Interviewer: A bulky tryptophan on a strand stands out in this site, near a stretch rich in charged residues. The target is a DNA-binding protein from Eubacteriales: MRTHIFTNWNQVPVVMDLEIACIILNRGYEALKKDAREGRFPAFKNGTKKWAVKKDDLIAYIDQQKPA

The starting binder is an antibody Fv: VH: QVQLKESGPGLVQPSQTLSLTCTVSGFSLTGKRINWVRQATGRGLEWMGGVPNERSSVYNSALKSRLTITRDTSKSQVFLKMHSLQSEDTATYYCARLPGADAPPDDTTFAWGQGTTVTVSS VL: DIQMTQSPASLSASLGETVTIECRASEDIYDNLAWYQQKPGKSPQLLIYNADSLFTGVPSRFSGSGSGTQYSLKINSLQSEDVASYFCQHNTWKSVTFGGGTKLELK

Computed backbone of the complex, before any changes:
């Protein structure tokens, strides 16, 4: 299996499919989709009825997850 | 049977703090967002906020400065605390399990509590 | 901020008629819309979720449709127990928005 590695934010799309967010977060797709459904993750359904994430929202989400 | 039940004081004086408890039965709160919604007599529904998990809450921006929503999943309870009550806070208060985007068909836990009426008067 | 505009605000209809209630969003909401019934003195009850999915136990005379910014609740063959207020709901990860409601009366 090829590993997709993002080494900086410039490589990340401004709006990404949920699958890309899963790679960045090292999270399972079904688990992250459940978080989105319950309002724990800043994803939205777009016109293709797929889950999508704004880069800025993902960055803010990651910052909120940091240990104190 | 899925049930939510609100409890708390029926009458509160102006400037005091409201404390409400929502007790859930028939399903586990684990991983499930609960919301608070209120309705003044003859008016529409106003979303107050919700609690997706133990460590995060979301709020109506108009109420955020005086509102705290928390949960204790092990006790199947969700809490609302609202400071500085005024007469316009008189309403029926509901806790509710609301469907989110792409809600799955096998989730049958979407329901509202019966509501608790809170009157703010001197 | 997404606004939900519901119409009509009130509606009178006869038993057996088909009625339609509309909900318009200020932007595309991608079928993330629910419909509720609230009978006088009672709490709301879920009818429709995901724009067109019937919730468990809801009579099949209720149906939802629409896409984009325009959504409808349809009640076929109106019954006396359908006298209620109806409202739509949309949510995002950070907020929930309700329509202003439609009061349905007989006659």
């Amino acid at each position: 299996m090829r590993t997709h590695i993002f080494t900086n934010w410039n490589q990340v799309p401004v709006v990404m499919d949920l699958e890309i967010a899963c790679i960045i977060l090292n999270r399972g797709y079904e688990a992250l989709k459940k978080d989105a459904r319950e309002g724990r993750f800043p994803a939205f359904k777009n016109g293709t009825k797929k889950w999508a994430v704004k880069k800025d929202d993902l960055i803010a989400y990651i910052d909120q997850q940091k240990p104190a | 049977q899925v049930q939510l039940k609100e409890s708390g004081p029926g009458l509160v004086q102006p400037s005091q703090t409201l404390s409400l408890t929502c007790t859930v039965s028939g399903f586990s709160l684990t991983g499930k967002r609960i919301n608070w919604v209120r309705q003044a007599t003859g008016r529409g529904l106003e979303w107050m906020g919700g609690v997706p998990n133990e460590r995060s809450s979301v709020y109506n921006s108009a109420l955020k400065s005086r509102l705290t929503i928390t949960r204790d999943t092990s006790k199947s309870q969700v809490f609302l605390k609202m400071h500085s009550l005024q007469s316009e806070d008189t309403a029926t208060y509901y806790c509710a399990r609301l469907p989110g985007a792409d809600a799955p068909p096998d989730d049958t836990t979407f329901a509202w509590g019966q509501g608790t009426t809170v009157t703010v008067s001197s | 901020d997404i606004q939900m505009t519901q119409s009509p605000a009130s509606l009178s209809a006869s038993l057996g008629e088909t009625v339609t209630i509309e909900c318009r969003a200020s932007e595309d909401i991608y079928d993330n819309l629910a419909w509720y019934q609230q009978k006088p003195g009672k709490s709301p009850q879920l009818l429709i979720y995901n724009a067109d999915s019937l919730f468990t136990g809801v009579p099949s005379r209720f149906s939802g449709s629409g896409s984009g910014t325009q959504y409808s609740l349809k009640i076929n063959s109106l019954q006396s127990e359908d006298v209620a207020s109806y409202f739509c709901q949309h949510n995002t990860w950070k907020s929930v928005t309700f329509g202003g409601g439609t009061k349905l009366e007989l006659k």

How should I read the results?

Designer: Every structure and outcome here is computed, and none has been checked by experiment. H: and L: mark the binder's heavy and light chains, numbered sequentially, while unprefixed residues belong to the target. Each mutant is compared with the running best, initially the starting design.

Interviewer: What happens with L:p.Tyr30Pro + L:p.Asp31Ser?

Designer: It scores far below the start. In CDR-L1, L:Tyr30 rests against Lys45, Asn46 and Gly47, and L:Asp31 forms a salt bridge with Lys49. The mutant has no reliable placement on the target, so any explanation is inference, but it gives up both an aromatic surface and a complementary charge.

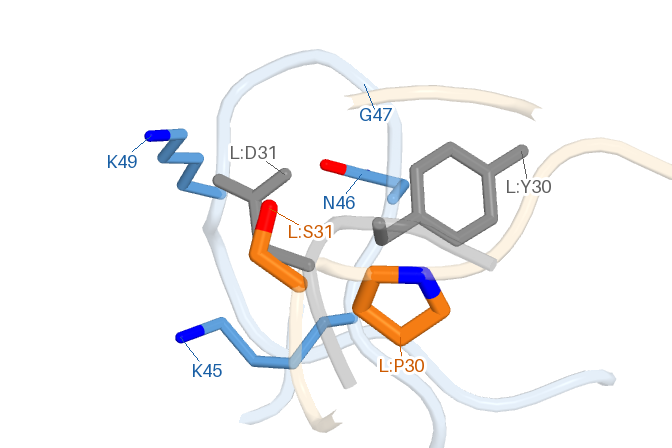
L:p.Tyr30Pro + L:p.Asp31Ser is overlaid on the starting pose near Lys45, Asn46, Gly47 and Lys49, with old side chains gray, new ones orange and target residues blue. Dashes in these pictures mark polar contacts in a single prediction; only those that persist from model to model count as bonds in the text.

Interviewer: And H:p.Lys32Trp + H:p.Arg97Gly?

Designer: The predicted effect is strongly negative. H:Lys32 in CDR-H1 only grazes Glu38 and Arg40, whereas H:Arg97 in CDR-H3 makes a salt bridge with Glu38. The mutant's position is uncertain, plausibly because both positive charges beside that glutamate are gone.

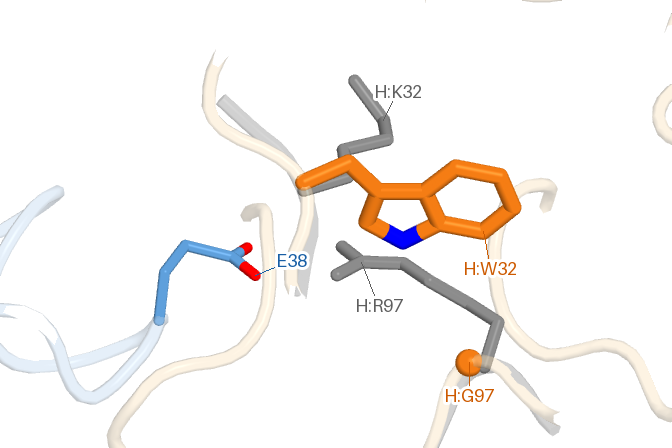
H:p.Lys32Trp + H:p.Arg97Gly is overlaid on the starting pose beside Glu38.

Interviewer: How does H:p.Arg33His + L:p.Asp31Glu fare?

Designer: It comes out far behind in the prediction, with no dependable pose. H:Arg33 in CDR-H1 lies against Glu38 and hydrogen-bonds to it through the backbone. Histidine is shorter and mostly neutral, while glutamate keeps the charge facing Lys49 but changes its reach. Either could matter.

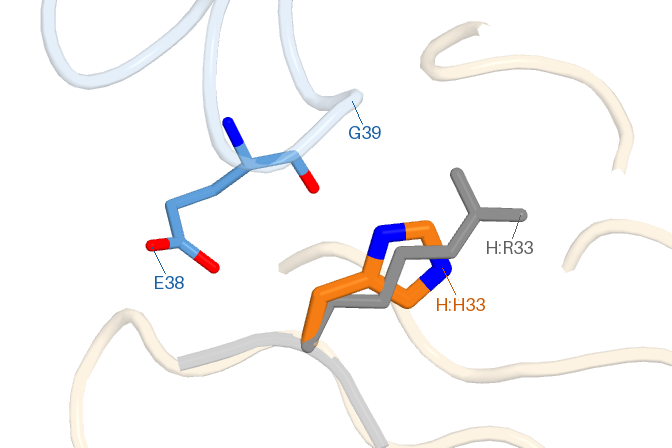
H:p.Arg33His is overlaid on the starting pose near Glu38 and Gly39.

Interviewer: What about H:p.Arg33Val + H:p.Ala101Arg?

Designer: This is predicted to weaken binding greatly. Valine cannot match arginine's length or charge beside Glu38. In CDR-H3, the small H:Ala101 sits against Trp51, and arginine there might be repelled by nearby Lys45, though the modelled complex is too uncertain to tell.

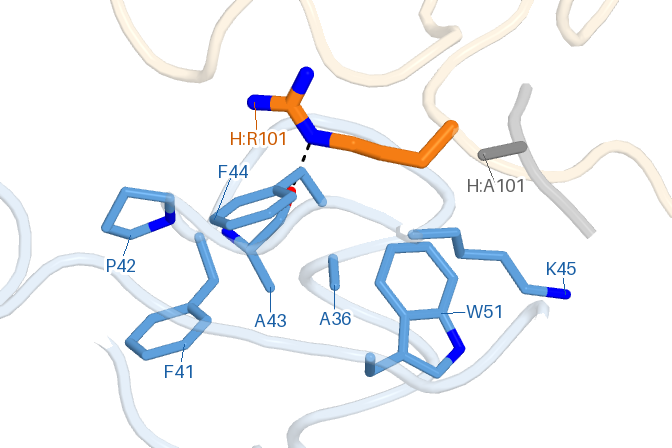
H:p.Ala101Arg is shown with target residues including Phe44, Lys45 and Trp51.

Interviewer: Where does H:p.Arg33His + H:p.Gly100Gln land?

Designer: Below the start, by a clear margin. H:Gly100 in CDR-H3 only brushes Arg37, but glutamine could restrict the loop's backbone. The pose is again unreliable, and the recurring loss of H:Arg33 beside Glu38 makes that change a suspect.

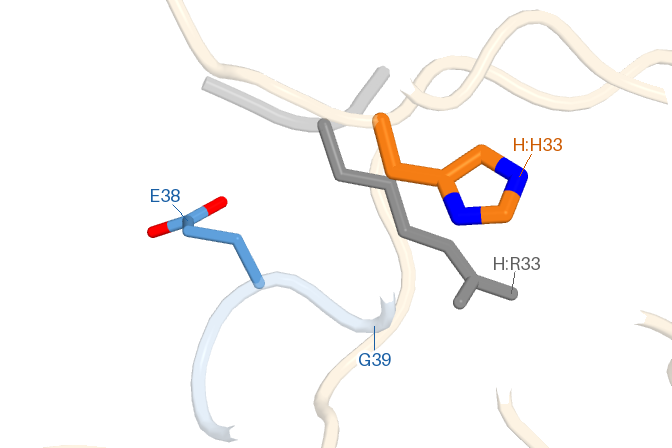
H:p.Arg33His is shown beside Glu38 and Gly39.

Interviewer: What does H:p.Arg33Ile + H:p.Asp102Ser do?

Designer: It is predicted to be very damaging. H:Asp102 in CDR-H3 forms salt bridges with Arg37 and Lys45, makes a backbone hydrogen bond to Arg37, and nestles against Lys45 and Trp51. Serine cannot supply that charge, nor can isoleucine complement Glu38, which may be why no convincing complex emerges.

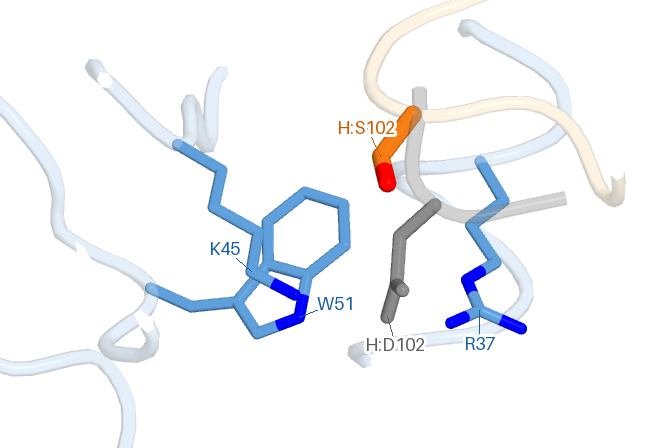
H:p.Asp102Ser is shown with Arg37, Lys45 and Trp51.

Interviewer: And H:p.Arg97Tyr + L:p.Trp93Val?

Designer: That mutant scores far below the start and cannot be placed with confidence. Tyrosine has no charge for the salt bridge to Glu38. L:Trp93 in CDR-L3 covers Gly39 and Pro42 in a target loop, a surface that probably suits a broad ring better than a small branched side chain.

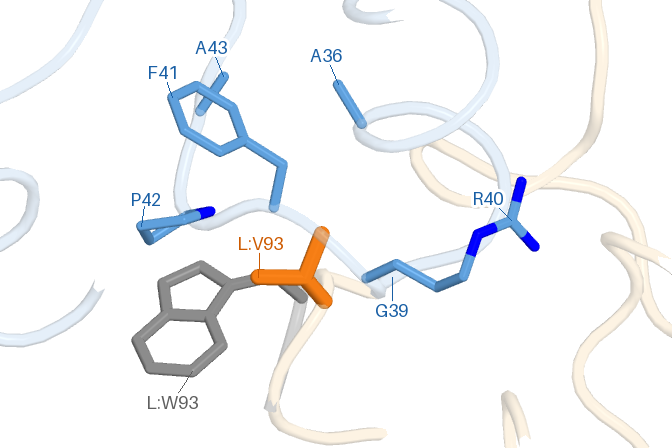
L:p.Trp93Val is overlaid on the starting pose near Gly39, Phe41 and Pro42.

Interviewer: What is the result for H:p.Lys32Gln + H:p.Pro52Arg?

Designer: A large negative effect is predicted, and the binding geometry is unresolved. H:Pro52 in CDR-H2 fits against Gly39 and Arg40. Arginine would bring bulk and a like charge toward Arg40, while glutamine removes a positive charge near Glu38.

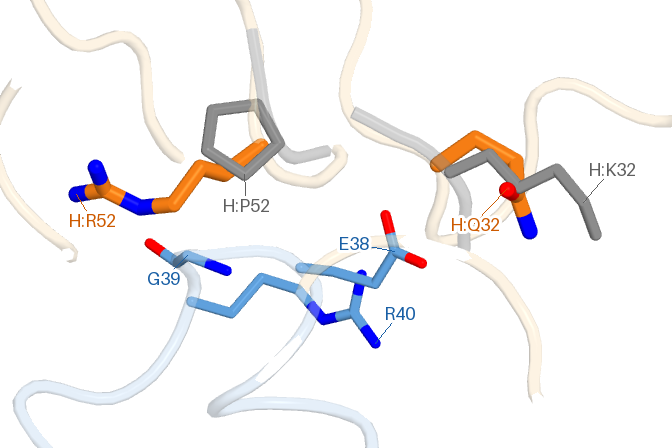
H:p.Lys32Gln + H:p.Pro52Arg is overlaid on the starting pose beside Glu38, Gly39 and Arg40.

Interviewer: How about H:p.Gly31Ser + H:p.Arg33Asp + H:p.Arg97Leu?

Designer: It falls far behind in the prediction. H:Gly31 in CDR-H1 hydrogen-bonds to Arg40 through its backbone, which serine could in principle also do. The likelier trouble is that Glu38 loses both arginine partners and gains an acidic neighbour, but there is no trustworthy pose to confirm it.

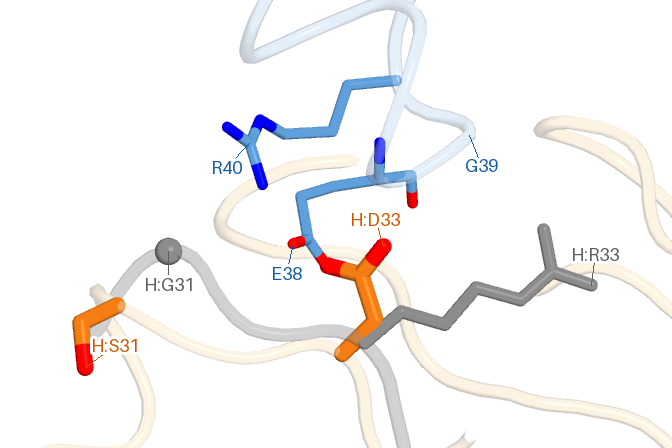
H:p.Gly31Ser + H:p.Arg33Asp is overlaid on the starting pose near Glu38, Gly39 and Arg40.

Interviewer: What comes of H:p.Ala101Met + H:p.Asp102Gln + L:p.Tyr30Glu?

Designer: Predicted binding is much weaker, with no settled orientation. Methionine adds bulk by Trp51, glutamine removes the charge shared between Arg37 and Lys45, and glutamate replaces the ring lying along Lys45 to Gly47. Their separate effects cannot be untangled here.

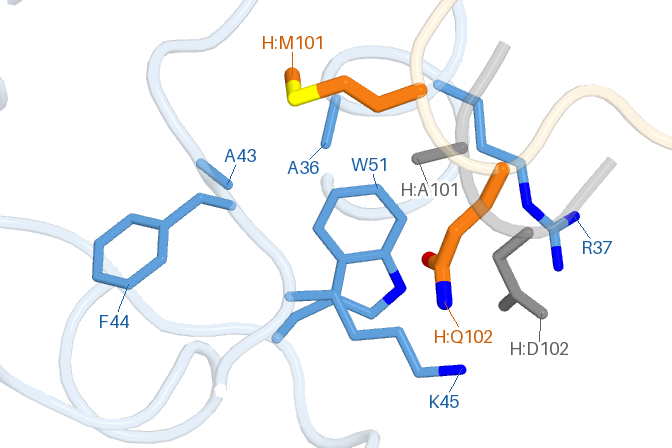
H:p.Ala101Met + H:p.Asp102Gln is shown with target residues including Arg37, Lys45 and Trp51.

Interviewer: And H:p.Asn53Glu + L:p.Trp93Gly?

Designer: This one scores far below the start. H:Asn53 in CDR-H2 leans on Arg40, so an acid seems chemically reasonable there. Glycine, however, strips away the whole ring over Gly39 and Pro42. That may account for the uncertain pose, and it leaves the glutamate hard to judge.

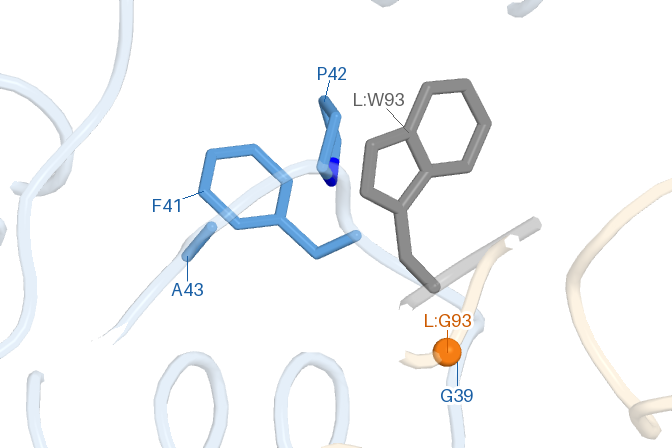
L:p.Trp93Gly is overlaid on the starting pose near Gly39, Phe41 and Pro42.

Interviewer: What does the prediction make of H:p.Pro52Tyr + L:p.Trp93Leu?

Designer: It is predicted to be highly damaging, and no credible arrangement appears. Leucine stays hydrophobic but lacks tryptophan's flat face, and tyrosine may crowd the spot where proline meets Gly39 and Arg40. Both changes bear on the same target loop.

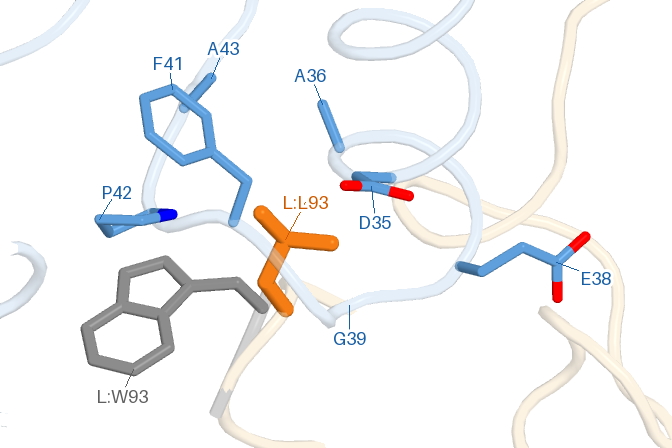
L:p.Trp93Leu is overlaid on the starting pose near Glu38, Gly39, Phe41 and Pro42.

Interviewer: How does H:p.Asp102Gln + H:p.Pro104Gly + L:p.Tyr30Ser turn out?

Designer: Far behind the start in the prediction, without a well-defined complex. H:Pro104 rests on Arg37 and presumably stiffens CDR-H3, which glycine would loosen. The mutant also gives up the salt bridges of H:Asp102 and the ring of L:Tyr30, so support for both Arg37 and Lys45 is probably reduced.

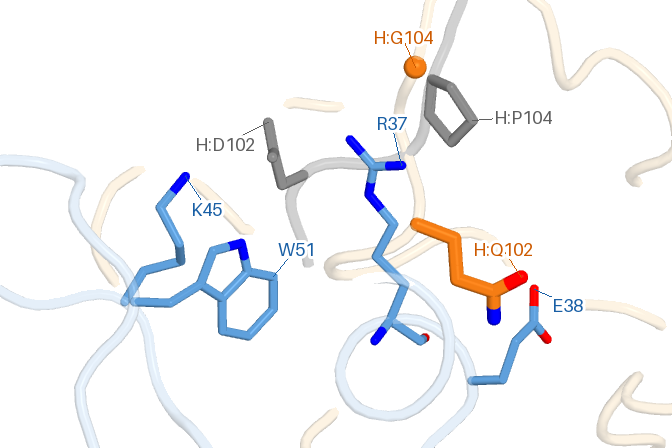
H:p.Asp102Gln + H:p.Pro104Gly is overlaid on the starting pose with Arg37, Glu38, Lys45 and Trp51.

Interviewer: What about H:p.Ala101Met + L:p.Tyr30His?

Designer: It scores above the start and becomes the running best. L:His30 keeps tyrosine's contact with Lys45, Asn46 and Gly47 and adds hydrogen bonds to the backbone of Lys45 and Gly47. A compact ring with polar nitrogens seems well suited to that backbone. H:Met101 still meets Trp51 and now reaches Lys45 too. Either could contribute, and both are carried forward.

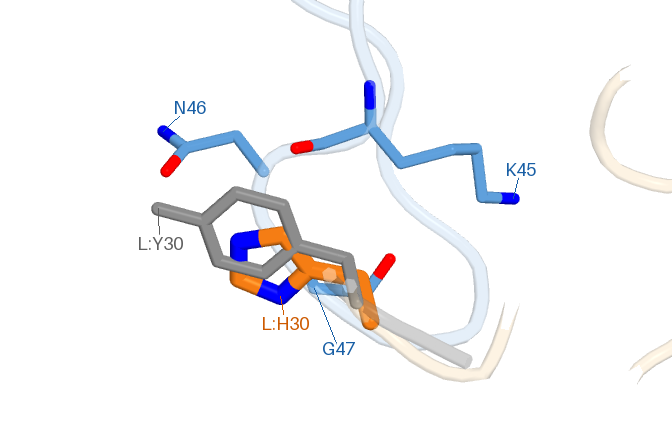
L:p.Tyr30His is shown beside Lys45, Asn46 and Gly47.

Interviewer: From there, what does H:p.Met101Ala + H:p.Pro104Asp + L:p.His30Asn do?

Designer: It is predicted to weaken binding, so the running best stands. H:Ala101 retains Trp51 but loses Lys45. H:Asp104 only skims Arg37, gaining no salt bridge in return for proline's packing. L:Asn30 keeps its contact and backbone hydrogen bond with Lys45 but lets go of Asn46 and Gly47. Contact thins at every mutated position, so none can be singled out.

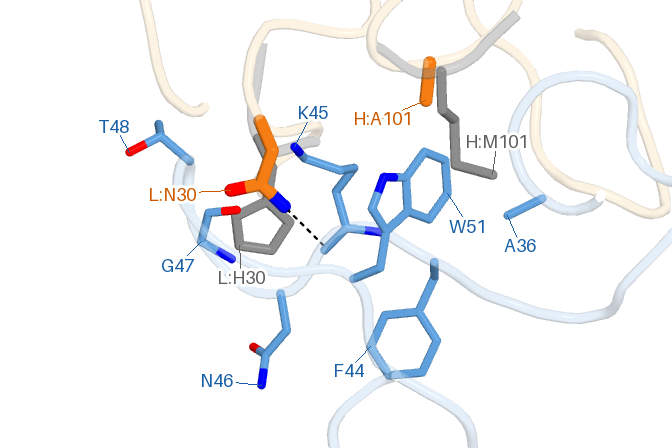
H:p.Met101Ala + L:p.His30Asn is shown with target residues including Lys45, Asn46, Gly47 and Trp51.

Interviewer: And H:p.Asn53Asp + H:p.Met101Ala + L:p.Asn91Met?

Designer: It comes out far ahead in the prediction and is the new running best, with all these mutations kept. H:Asp53 lies against Arg40 as asparagine did, and its charge may help, although no salt bridge appears. H:Ala101 again touches Trp51 without Lys45. In CDR-L3, L:Met91 just reaches Glu38, where asparagine had no consistent target contact.

Those local changes hardly explain so large a gain, but the interface also shifts elsewhere. H:Arg33 gains a hydrogen bond to the backbone of Gly39. H:Pro52 trades its packing against Gly39 for a backbone hydrogen bond to Arg40. L:His30 gains contact with Phe44 and loses its hydrogen bond to Lys45. H:Asp107 is no longer close to Glu38, which may relieve repulsion. No single mutation can take the credit.

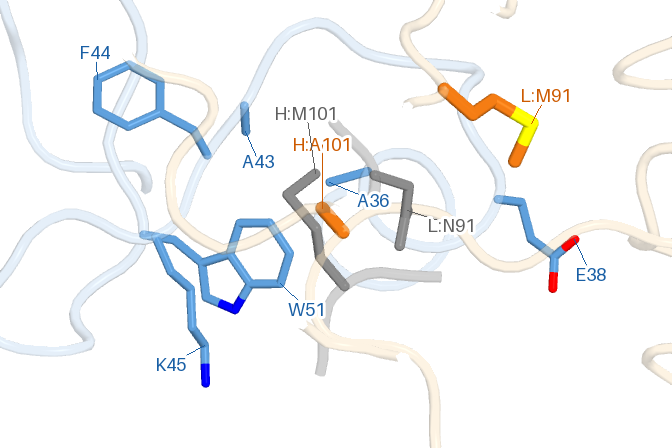
H:p.Met101Ala + L:p.Asn91Met is shown with target residues including Glu38, Lys45 and Trp51.

Interviewer: What happens with H:p.Gly31Val + L:p.Met91Phe?

Designer: It scores far below the running best and is dropped. Valine may disturb the backbone shape that lets H:Gly31 hydrogen-bond to Arg40, and a rigid phenylalanine may not fit where flexible methionine sits near Glu38. The predicted pose is too doubtful to distinguish these ideas.

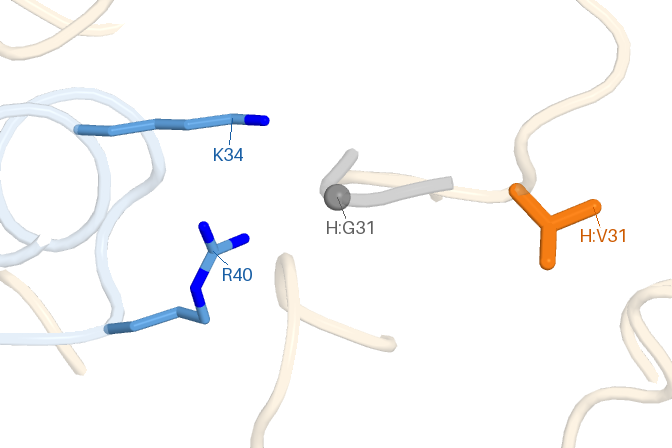
H:p.Gly31Val is overlaid on the running best's pose near Lys34 and Arg40.

Interviewer: Which design is best overall?

Designer: The one carrying H:p.Asn53Asp + L:p.Tyr30His + L:p.Asn91Met, with H:Ala101 restored. It scores far above the start, and its interface is predicted with confidence. Its sequence is: VH: QVQLKESGPGLVQPSQTLSLTCTVSGFSLTGKRINWVRQATGRGLEWMGGVPDERSSVYNSALKSRLTITRDTSKSQVFLKMHSLQSEDTATYYCARLPGADAPPDDTTFAWGQGTTVTVSS VL: DIQMTQSPASLSASLGETVTIECRASEDIHDNLAWYQQKPGKSPQLLIYNADSLFTGVPSRFSGSGSGTQYSLKINSLQSEDVASYFCQHMTWKSVTFGGGTKLELK

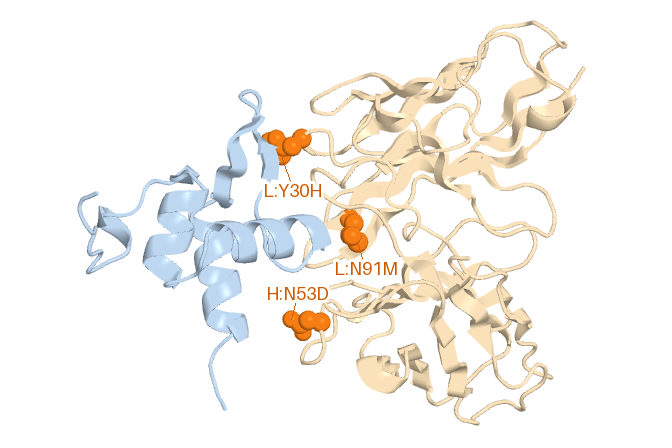
The whole final complex is shown with the target pale blue, the binder pale orange and side chains that differ from the start as orange spheres.

Interviewer: So what does this target want from a binder?

Designer: The predictions favor matching its alternating charges. Glu38 takes a salt bridge from H:Arg97, with H:Arg33 hydrogen-bonding to Glu38 and Gly39 alongside. Arg37 and Lys45 share the acidic H:Asp102. Arg40 is met by the backbones of H:Gly31 and H:Pro52 and by the short side chain of H:Asp53.

They also favor rings on the light chain. In the final model, L:Trp93 spreads across Arg40, Phe41 and Pro42 and the helix residues Ala60, Tyr61 and Gln64, while L:His30 rests against Phe44. Alanine suffices at H:101 beside Trp51, though methionine can also fit, and L:Met91 belongs to the best combination without an established role of its own.

The changes to avoid appear to be removing the arginines around Glu38, neutralizing H:Asp102, shrinking L:Trp93, or adding bulk at H:Gly31 and H:Pro52. Since every mutant combines mutations, these are patterns across the predictions, and no position's effect is isolated.